# Fitting a nanobody to the PH domain of AKT-2

How can a binder cover greasy side chains while satisfying the charges beside them? That is the problem posed by this site on the PH domain of the serine/threonine-protein kinase AKT-2 from Caenorhabditis elegans, where a helix and neighbouring strands mix nonpolar, acidic and basic residues. All structures and outcomes described here are computed, and none has been measured.

Target: DIVIESWLHKKGEHIRNWRPRYFILFRDGTLLGFRSKPKEDQPLPEPLNNFMIRDAATVCLDKPRPNMFIVRCLQWTTVIERTFYADSADFRQMWIEAIQAVSS

Starting nanobody: QVQLQESGGGLVQAGGSLRLSCAASGITRTPDFMAWYRQTPGKQRERIAIIVLDIYTKYVDSVKGRFTISRDDAKNTMYLQMNSLIPEDTAVYYCNLIFIIGGGYEEFWGRGTQVTVSS

In silico complex, binder last:
Amino acid sequence: DIVIESWLHKKGEHIRNWRPRYFILFRDGTLLGFRSKPKEDQPLPEPLNNFMIRDAATVCLDKPRPNMFIVRCLQWTTVIERTFYADSADFRQMWIEAIQAVSS
Amino acid sequence: QVQLQESGGGLVQAGGSLRLSCAASGITRTPDFMAWYRQTPGKQRERIAIIVLDIYTKYVDSVKGRFTISRDDAKNTMYLQMNSLIPEDTAVYYCNLIFIIGGGYEEFWGRGTQVTVSS
């Protein structure tokens, strides 16, 4: 049960550069990132990113890149931030609505 | 071709209720995102309610508690129940559907239906 999928750029956690990833958000809150779009009719490859979206808050930004958003999740006792930008403002908004949907 | 037809608009007295319908034709599956927007002359179109899949709804503050978005997937129809209407709700109401398609999306709009709330 996929809620949304598309290319996003994700800010790297160690080297703080932007990395393109194909992200798939599932209804259960699982967010998987891949180096390339998974092929239809094949099992999903090993993801590069595997996040759980729970109790998430989102923040929109347009600098230093347009269409940025930050997802803040409480993970144990720590708030973890993950930063993305989308290809368009419309896609950013769809991702935010989808994240809110799986968080509630 | 996907086509959306709104109905149920009209003139109603303040305090009254209306139920808007948005019937979709030409679709092959349920939309991923469904929303109602409204627009008054000279202002930007405002999204007032959204439903994501079958489990999440969100409303702007000005309609919370008075308006309810819902869907009937068997009829390919989305609804907006509008209660306790006030003159400030007067607007053209538009339905909006979005289908997520493997890294892209398709978006469709209805033609709109006028709602007029008299005092």

Numbering runs sequentially along each chain, without an antibody scheme. Mutations are always in the nanobody, and each variant is built from and compared with the best design so far.

## Contacts across the three CDRs

Leu53 in CDR2 rests on target Val3, and the backbone of Gly102 in CDR3 hydrogen-bonds to target Lys37. What happens with L53W and G102K together?

Result: The variant ranks far lower, with no reliable binding pose. Tryptophan's bulk or a lysine beside Lys37 could be responsible.

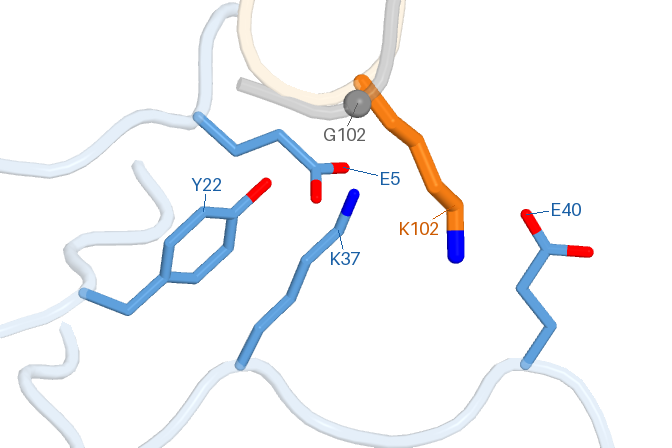
G102K is shown near target Glu5, Tyr22, Lys37 and Glu40, with the old side chain gray, the new one orange and target residues blue. The close-ups each come from a single predicted structure, whose polar contacts are dashed; the text counts only contacts that most of the models share.

Phe33 in CDR1 lies against target Met94, while Gly104 in CDR3 only grazes target Phe91. How does the pair F33Y and G104R fare?

Result: The ranking is about level, so neither is kept. Tyr33 retains the packing and hydrogen-bonds to the Met94 backbone, while Arg104 hardly reaches Phe91.

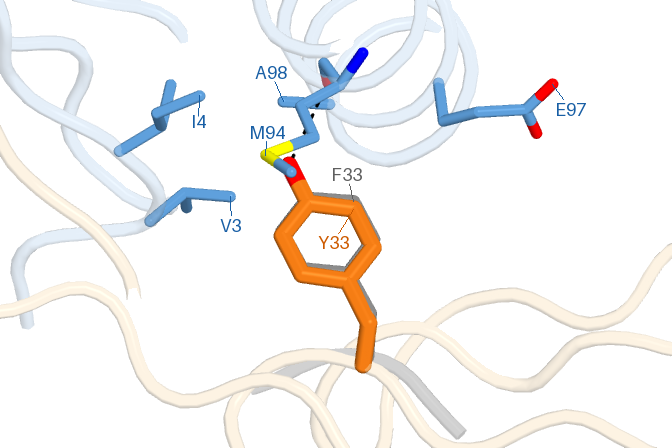
F33Y is shown with target Met94, Glu97 and Ala98.

Tyr56 in CDR2 hydrogen-bonds to target Gln100 and packs against Gln100, Ala101 and Ser104. What does Y56T do?

Result: It ranks lower. Threonine touches only Ala101, apparently too short to span this end of the helix.

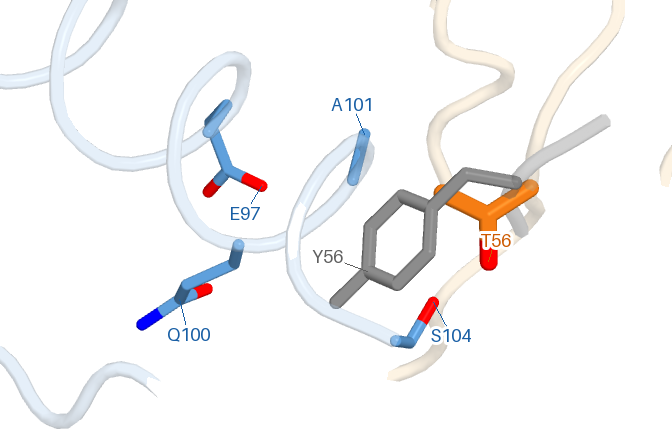
Y56T is shown with target Gln100, Ala101 and Ser104.

Tyr105 in CDR3 covers target Phe91 and Met94 and hydrogen-bonds to target Asp90. How does Y105N compare?

Result: This variant ranks far lower and has no dependable pose. Asparagine can hydrogen-bond, but probably cannot replace a ring over two nonpolar side chains.

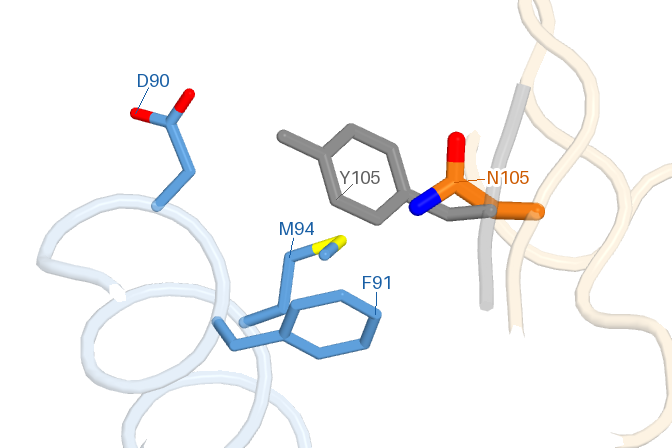
Y105N is shown with target Asp90, Phe91 and Met94.

What follows from L53I, which swaps the leucine on target Val3 for its isomer?

Result: The ranking hardly moves, and leucine stays. Ile53 only brushes target Val3 and Arg27, suggesting that snug packing matters little here.

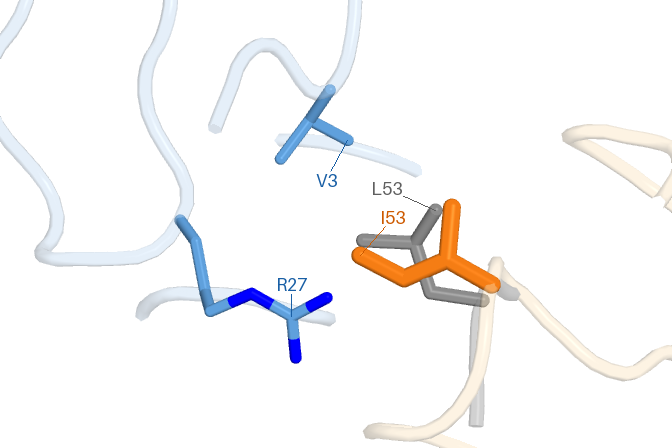
L53I is shown with target Val3 and Arg27.

What if F33M replaces the ring on target Met94 while G102E replaces the glycine bonded to target Lys37?

Result: The pair ranks far lower. Met33 still packs against Met94. Glu102 packs and forms a salt bridge with Lys37, but also approaches target Glu5 and Glu40. Repulsion may outweigh that bridge, though losing the ring could also contribute.

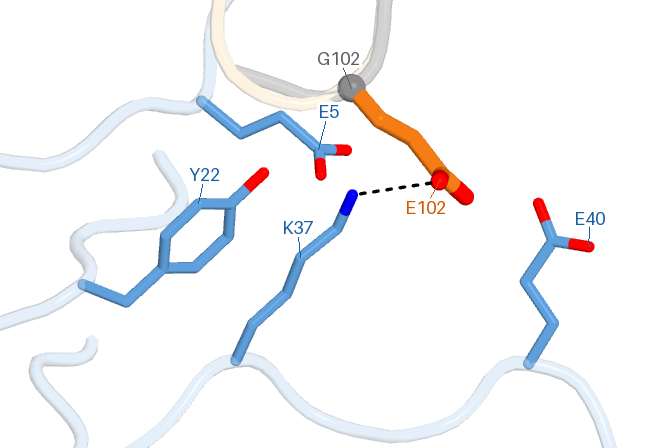
G102E is shown with target Glu5, Lys37 and Glu40.

## CDR2 and the target helix

Lys58 forms a salt bridge with target Glu97 and, like its neighbour Tyr56, hydrogen-bonds to target Gln100. What comes of Y56M with K58Y?

Result: Together they rank far lower. Met56 reaches only target Ala101, and Tyr58 keeps the Gln100 bond without the salt bridge. Elsewhere, binder Val52 meets Glu97 and binder Glu107 moves away from the like charge of target Asp90, but these shifts seem insufficient to offset the losses.

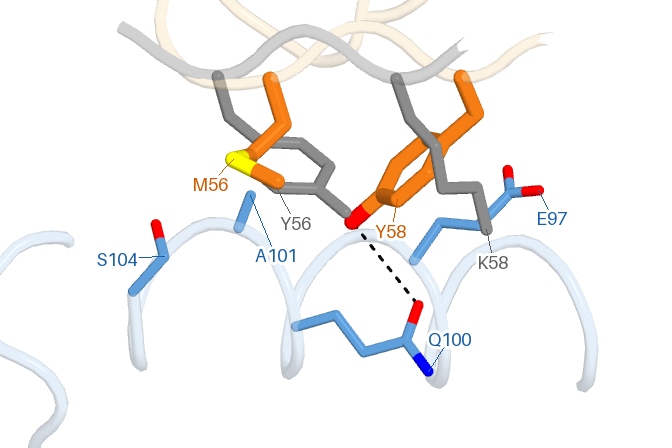
Y56M and K58Y are shown with target Glu97, Gln100, Ala101 and Ser104.

Val52 sits against target Ala101. What is the effect of V52Y?

Result: It ranks far lower, and no pose is predicted with confidence. A ring probably cannot fit where valine approaches the helix so closely.

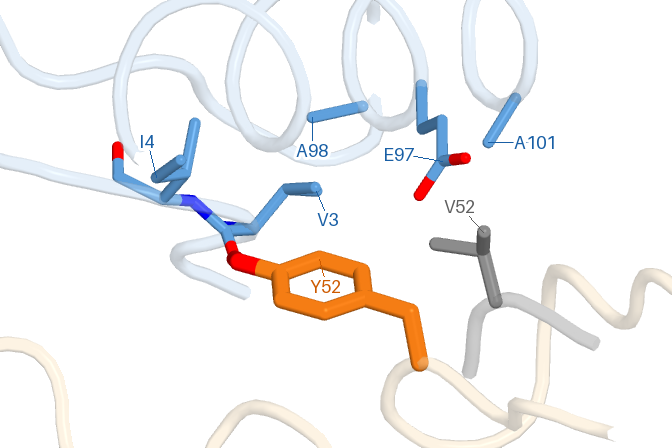
V52Y is shown with target Glu97, Ala98 and Ala101.

How does Y56R, a long, charged replacement for the tyrosine on target Gln100, Ala101 and Ser104, perform?

Result: Arginine ranks lower. It packs against Gln100 and Ala101 but loses the hydrogen bond and the Ser104 contact. Length alone seems no substitute for tyrosine's ring and hydroxyl.

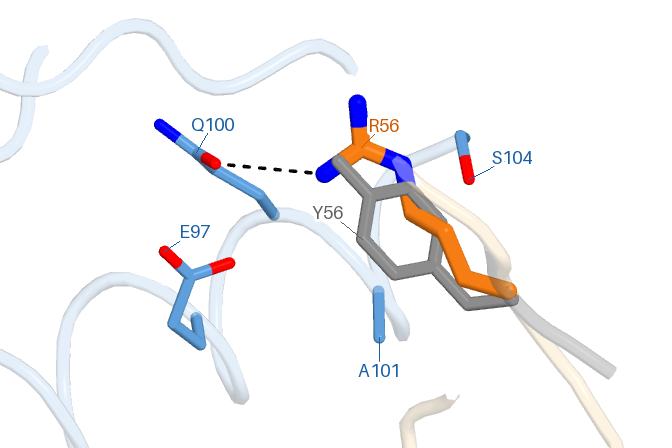
Y56R is shown with target Gln100, Ala101 and Ser104.

## The CDR3 loop

Gly104 makes only glancing contact with target Phe91. What does G104S bring?

Result: The variant ranks higher and becomes the best design so far, so Ser104 is carried forward in the binder. Its contact with Phe91 is just as faint, leaving the gain unexplained. Serine might restrict the loop's flexibility.

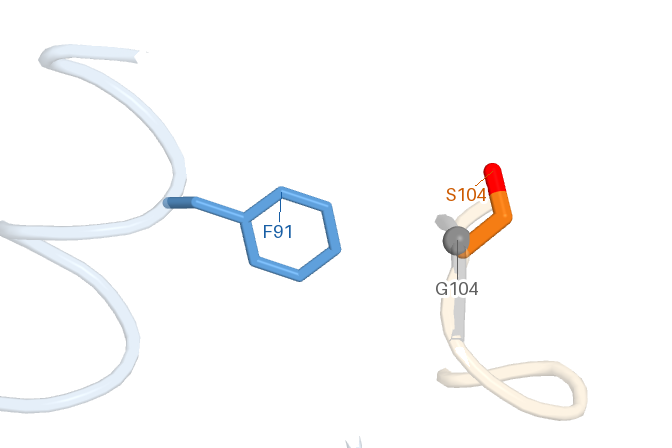
G104S is shown with target Phe91.

Gly102 bonds through its backbone to target Lys37, and Tyr105 covers target Phe91 and Met94. What about G102M with Y105G?

Result: The combination ranks far lower, without a trustworthy pose. Removing the ring may be enough, given Y105N, so methionine's own effect is unknown.

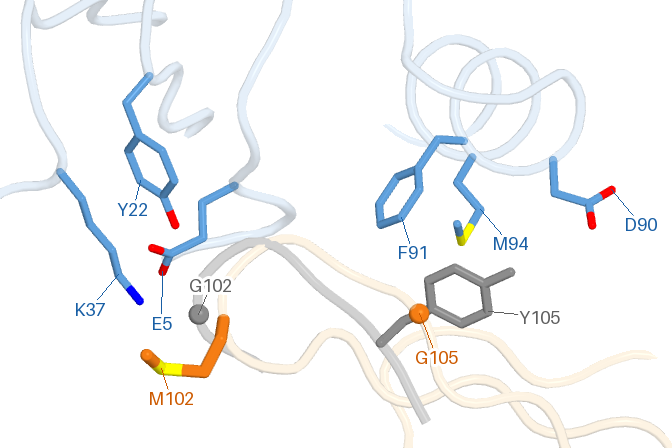
G102M and Y105G are shown with target Tyr22, Lys37, Phe91 and Met94.

## The target's first strand and the helix beside it

Leu53 contacts target Val3, whereas Glu107 in CDR3 now has no steady partner. Where do L53R and E107Q lead?

Result: The ranking is essentially unchanged, and neither is kept. Arg53 forms a salt bridge with target Asp1 and hydrogen-bonds to the target Ile2 backbone, but nearby target Arg27 may repel it. Gln107 skims target Asp90, while binder Phe33 and Ile55 gain contacts with target Glu97 and Arg27, respectively.

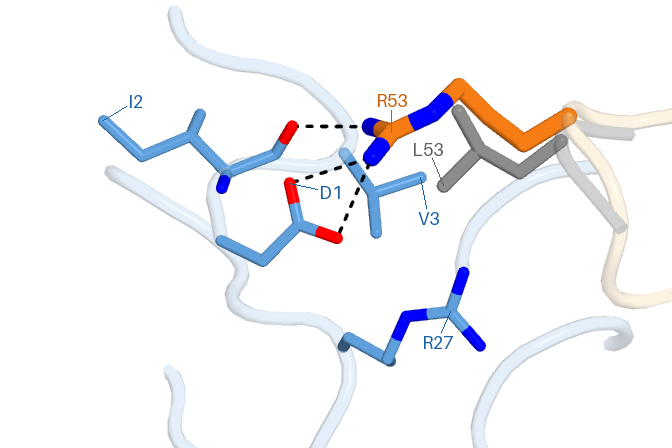
L53R is shown with target Asp1, Ile2, Val3 and Arg27.

Phe33 presses on target Met94. What happens with F33V?

Result: Valine ranks far lower and yields no convincing pose. It is nonpolar too, but probably too small to fill the ring's space.

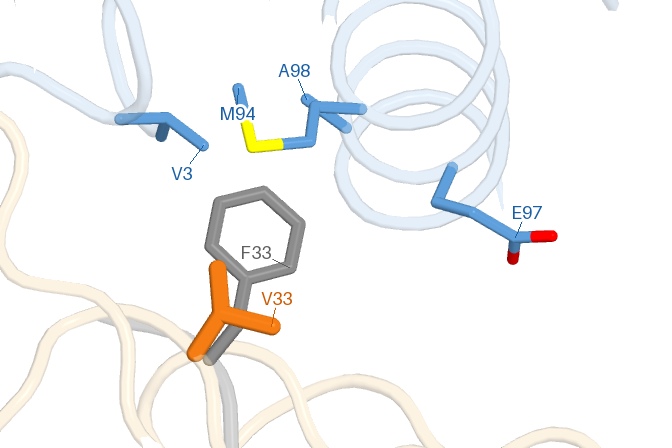
F33V is shown with target Met94, Glu97 and Ala98.

And F33I, which puts a side chain one carbon larger than valine in place of the ring on target Met94?

Result: It also ranks far lower. Ile33 scarcely meets Met94, and binder Lys58 loses its salt bridge with target Glu97, although binder Ile55 gains contact with target Arg27. The ring may help seat the wider interface.

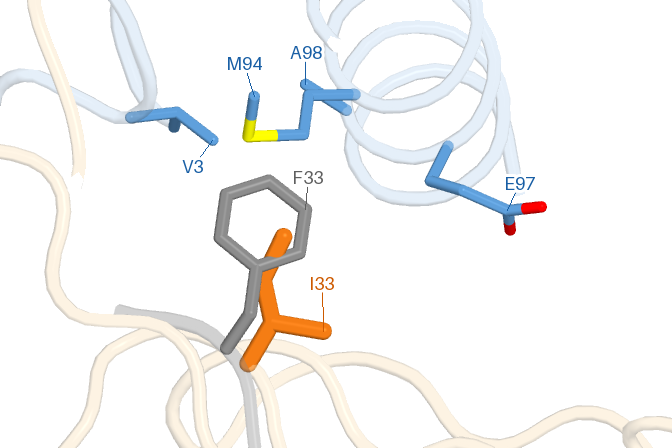
F33I is shown with target Met94, Glu97 and Ala98.

Ile98 in CDR3 shares target Met94 with Phe33. How do F33V and I98V behave together?

Result: Again the variant ranks far lower, with its pose uncertain. F33V alone does the same, so little can be inferred about I98V.

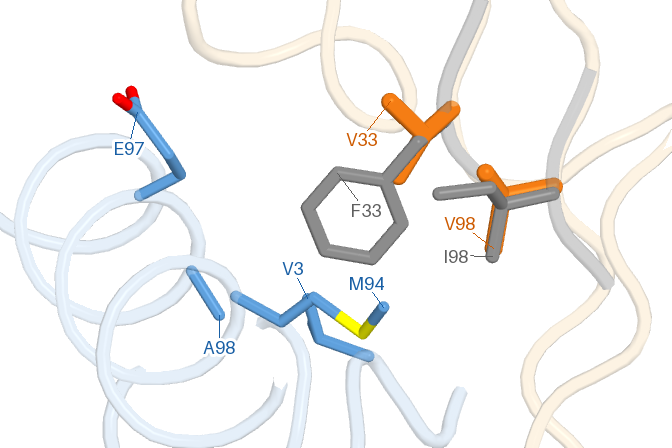
F33V and I98V, laid onto the earlier design's pose, are shown with target Met94, Glu97 and Ala98.

Beside Leu53 on target Val3, Asp54 forms a salt bridge with target Arg27. What do L53Y and D54T produce?

Result: This pair ranks far lower. Both new residues merely graze Arg27, and binder Tyr56 loses its bond to target Gln100, though binder Ile55 now packs against Arg27. The missing salt bridge is a plausible cause, as is bulk at position 53.

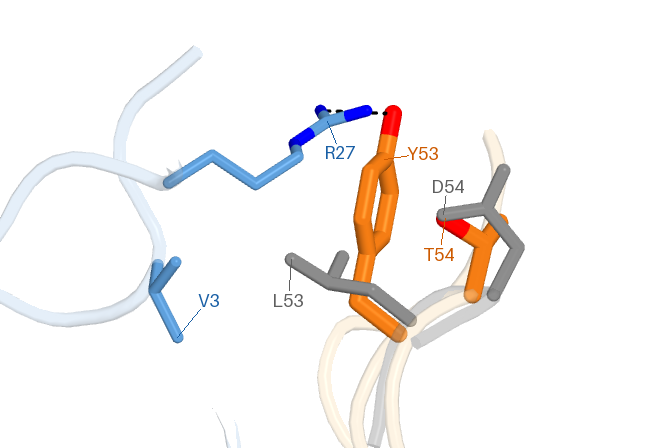
L53Y and D54T are shown with target Val3 and Arg27.

Asp32 in CDR1 has no consistent target contact, and Leu53 lies on target Val3. What does combining D32N with L53R do?

Result: The variant ranks higher, and both mutations are kept. Asn32 hydrogen-bonds to the Val3 backbone, Arg53 bonds to the target Ile2 backbone while packing against Val3, and binder Ile100 gains contact with target Glu5. Both new side chains can donate hydrogen bonds, which probably suits an exposed strand edge. Neither is tested alone, so the credit belongs to the pair.

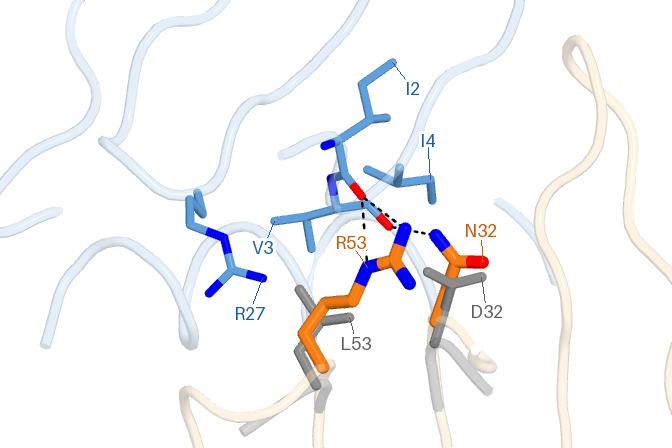
L53R and D32N are shown with target Ile2, Val3, Ile4 and Arg27.

## The whole interface

The best design overall carries D32N, L53R and G104S. It ranks far higher than the start, and its interface is predicted with confidence.

Final nanobody: QVQLQESGGGLVQAGGSLRLSCAASGITRTPNFMAWYRQTPGKQRERIAIIVRDIYTKYVDSVKGRFTISRDDAKNTMYLQMNSLIPEDTAVYYCNLIFIIGGSYEEFWGRGTQVTVSS

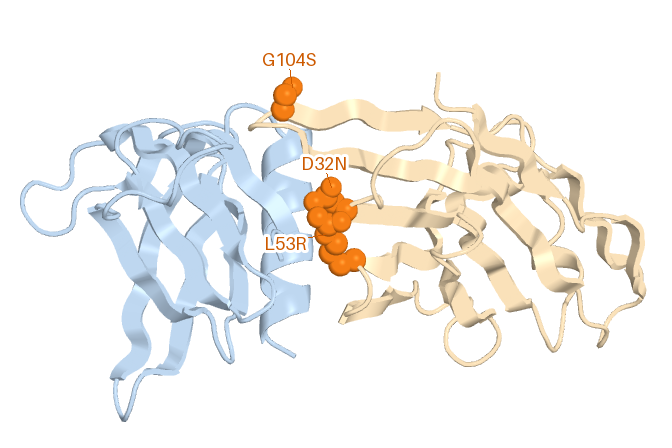
The final complex is shown with the target pale blue, the binder pale orange and the changed side chains as orange spheres.

What does this target want? The predictions favor aromatic cover for its Met94 and Phe91: phenylalanine or probably tyrosine at binder position 33, and tyrosine at 105. Further along the helix, they favor a compact Val52 against target Ala101 and Tyr56 against target Gln100.

Around that core, the modelled binder pairs Arg47 and Lys58 with target Glu97 and Asp54 with target Arg27, and packs Ile98 and Ile100 against target Met94 and Ile4, though none of these is tested alone. The predictions also favor Asn32 and Arg53 together as donors to the target's backbone, and serine over glycine at binder position 104.

They argue against small side chains at binder positions 33 and 105, a large ring at 52, and threonine or arginine at 56. Replacing Gly102, removing the charge at 54 or 58, or putting a ring at 53 also warrants caution, although that evidence comes only from paired mutations.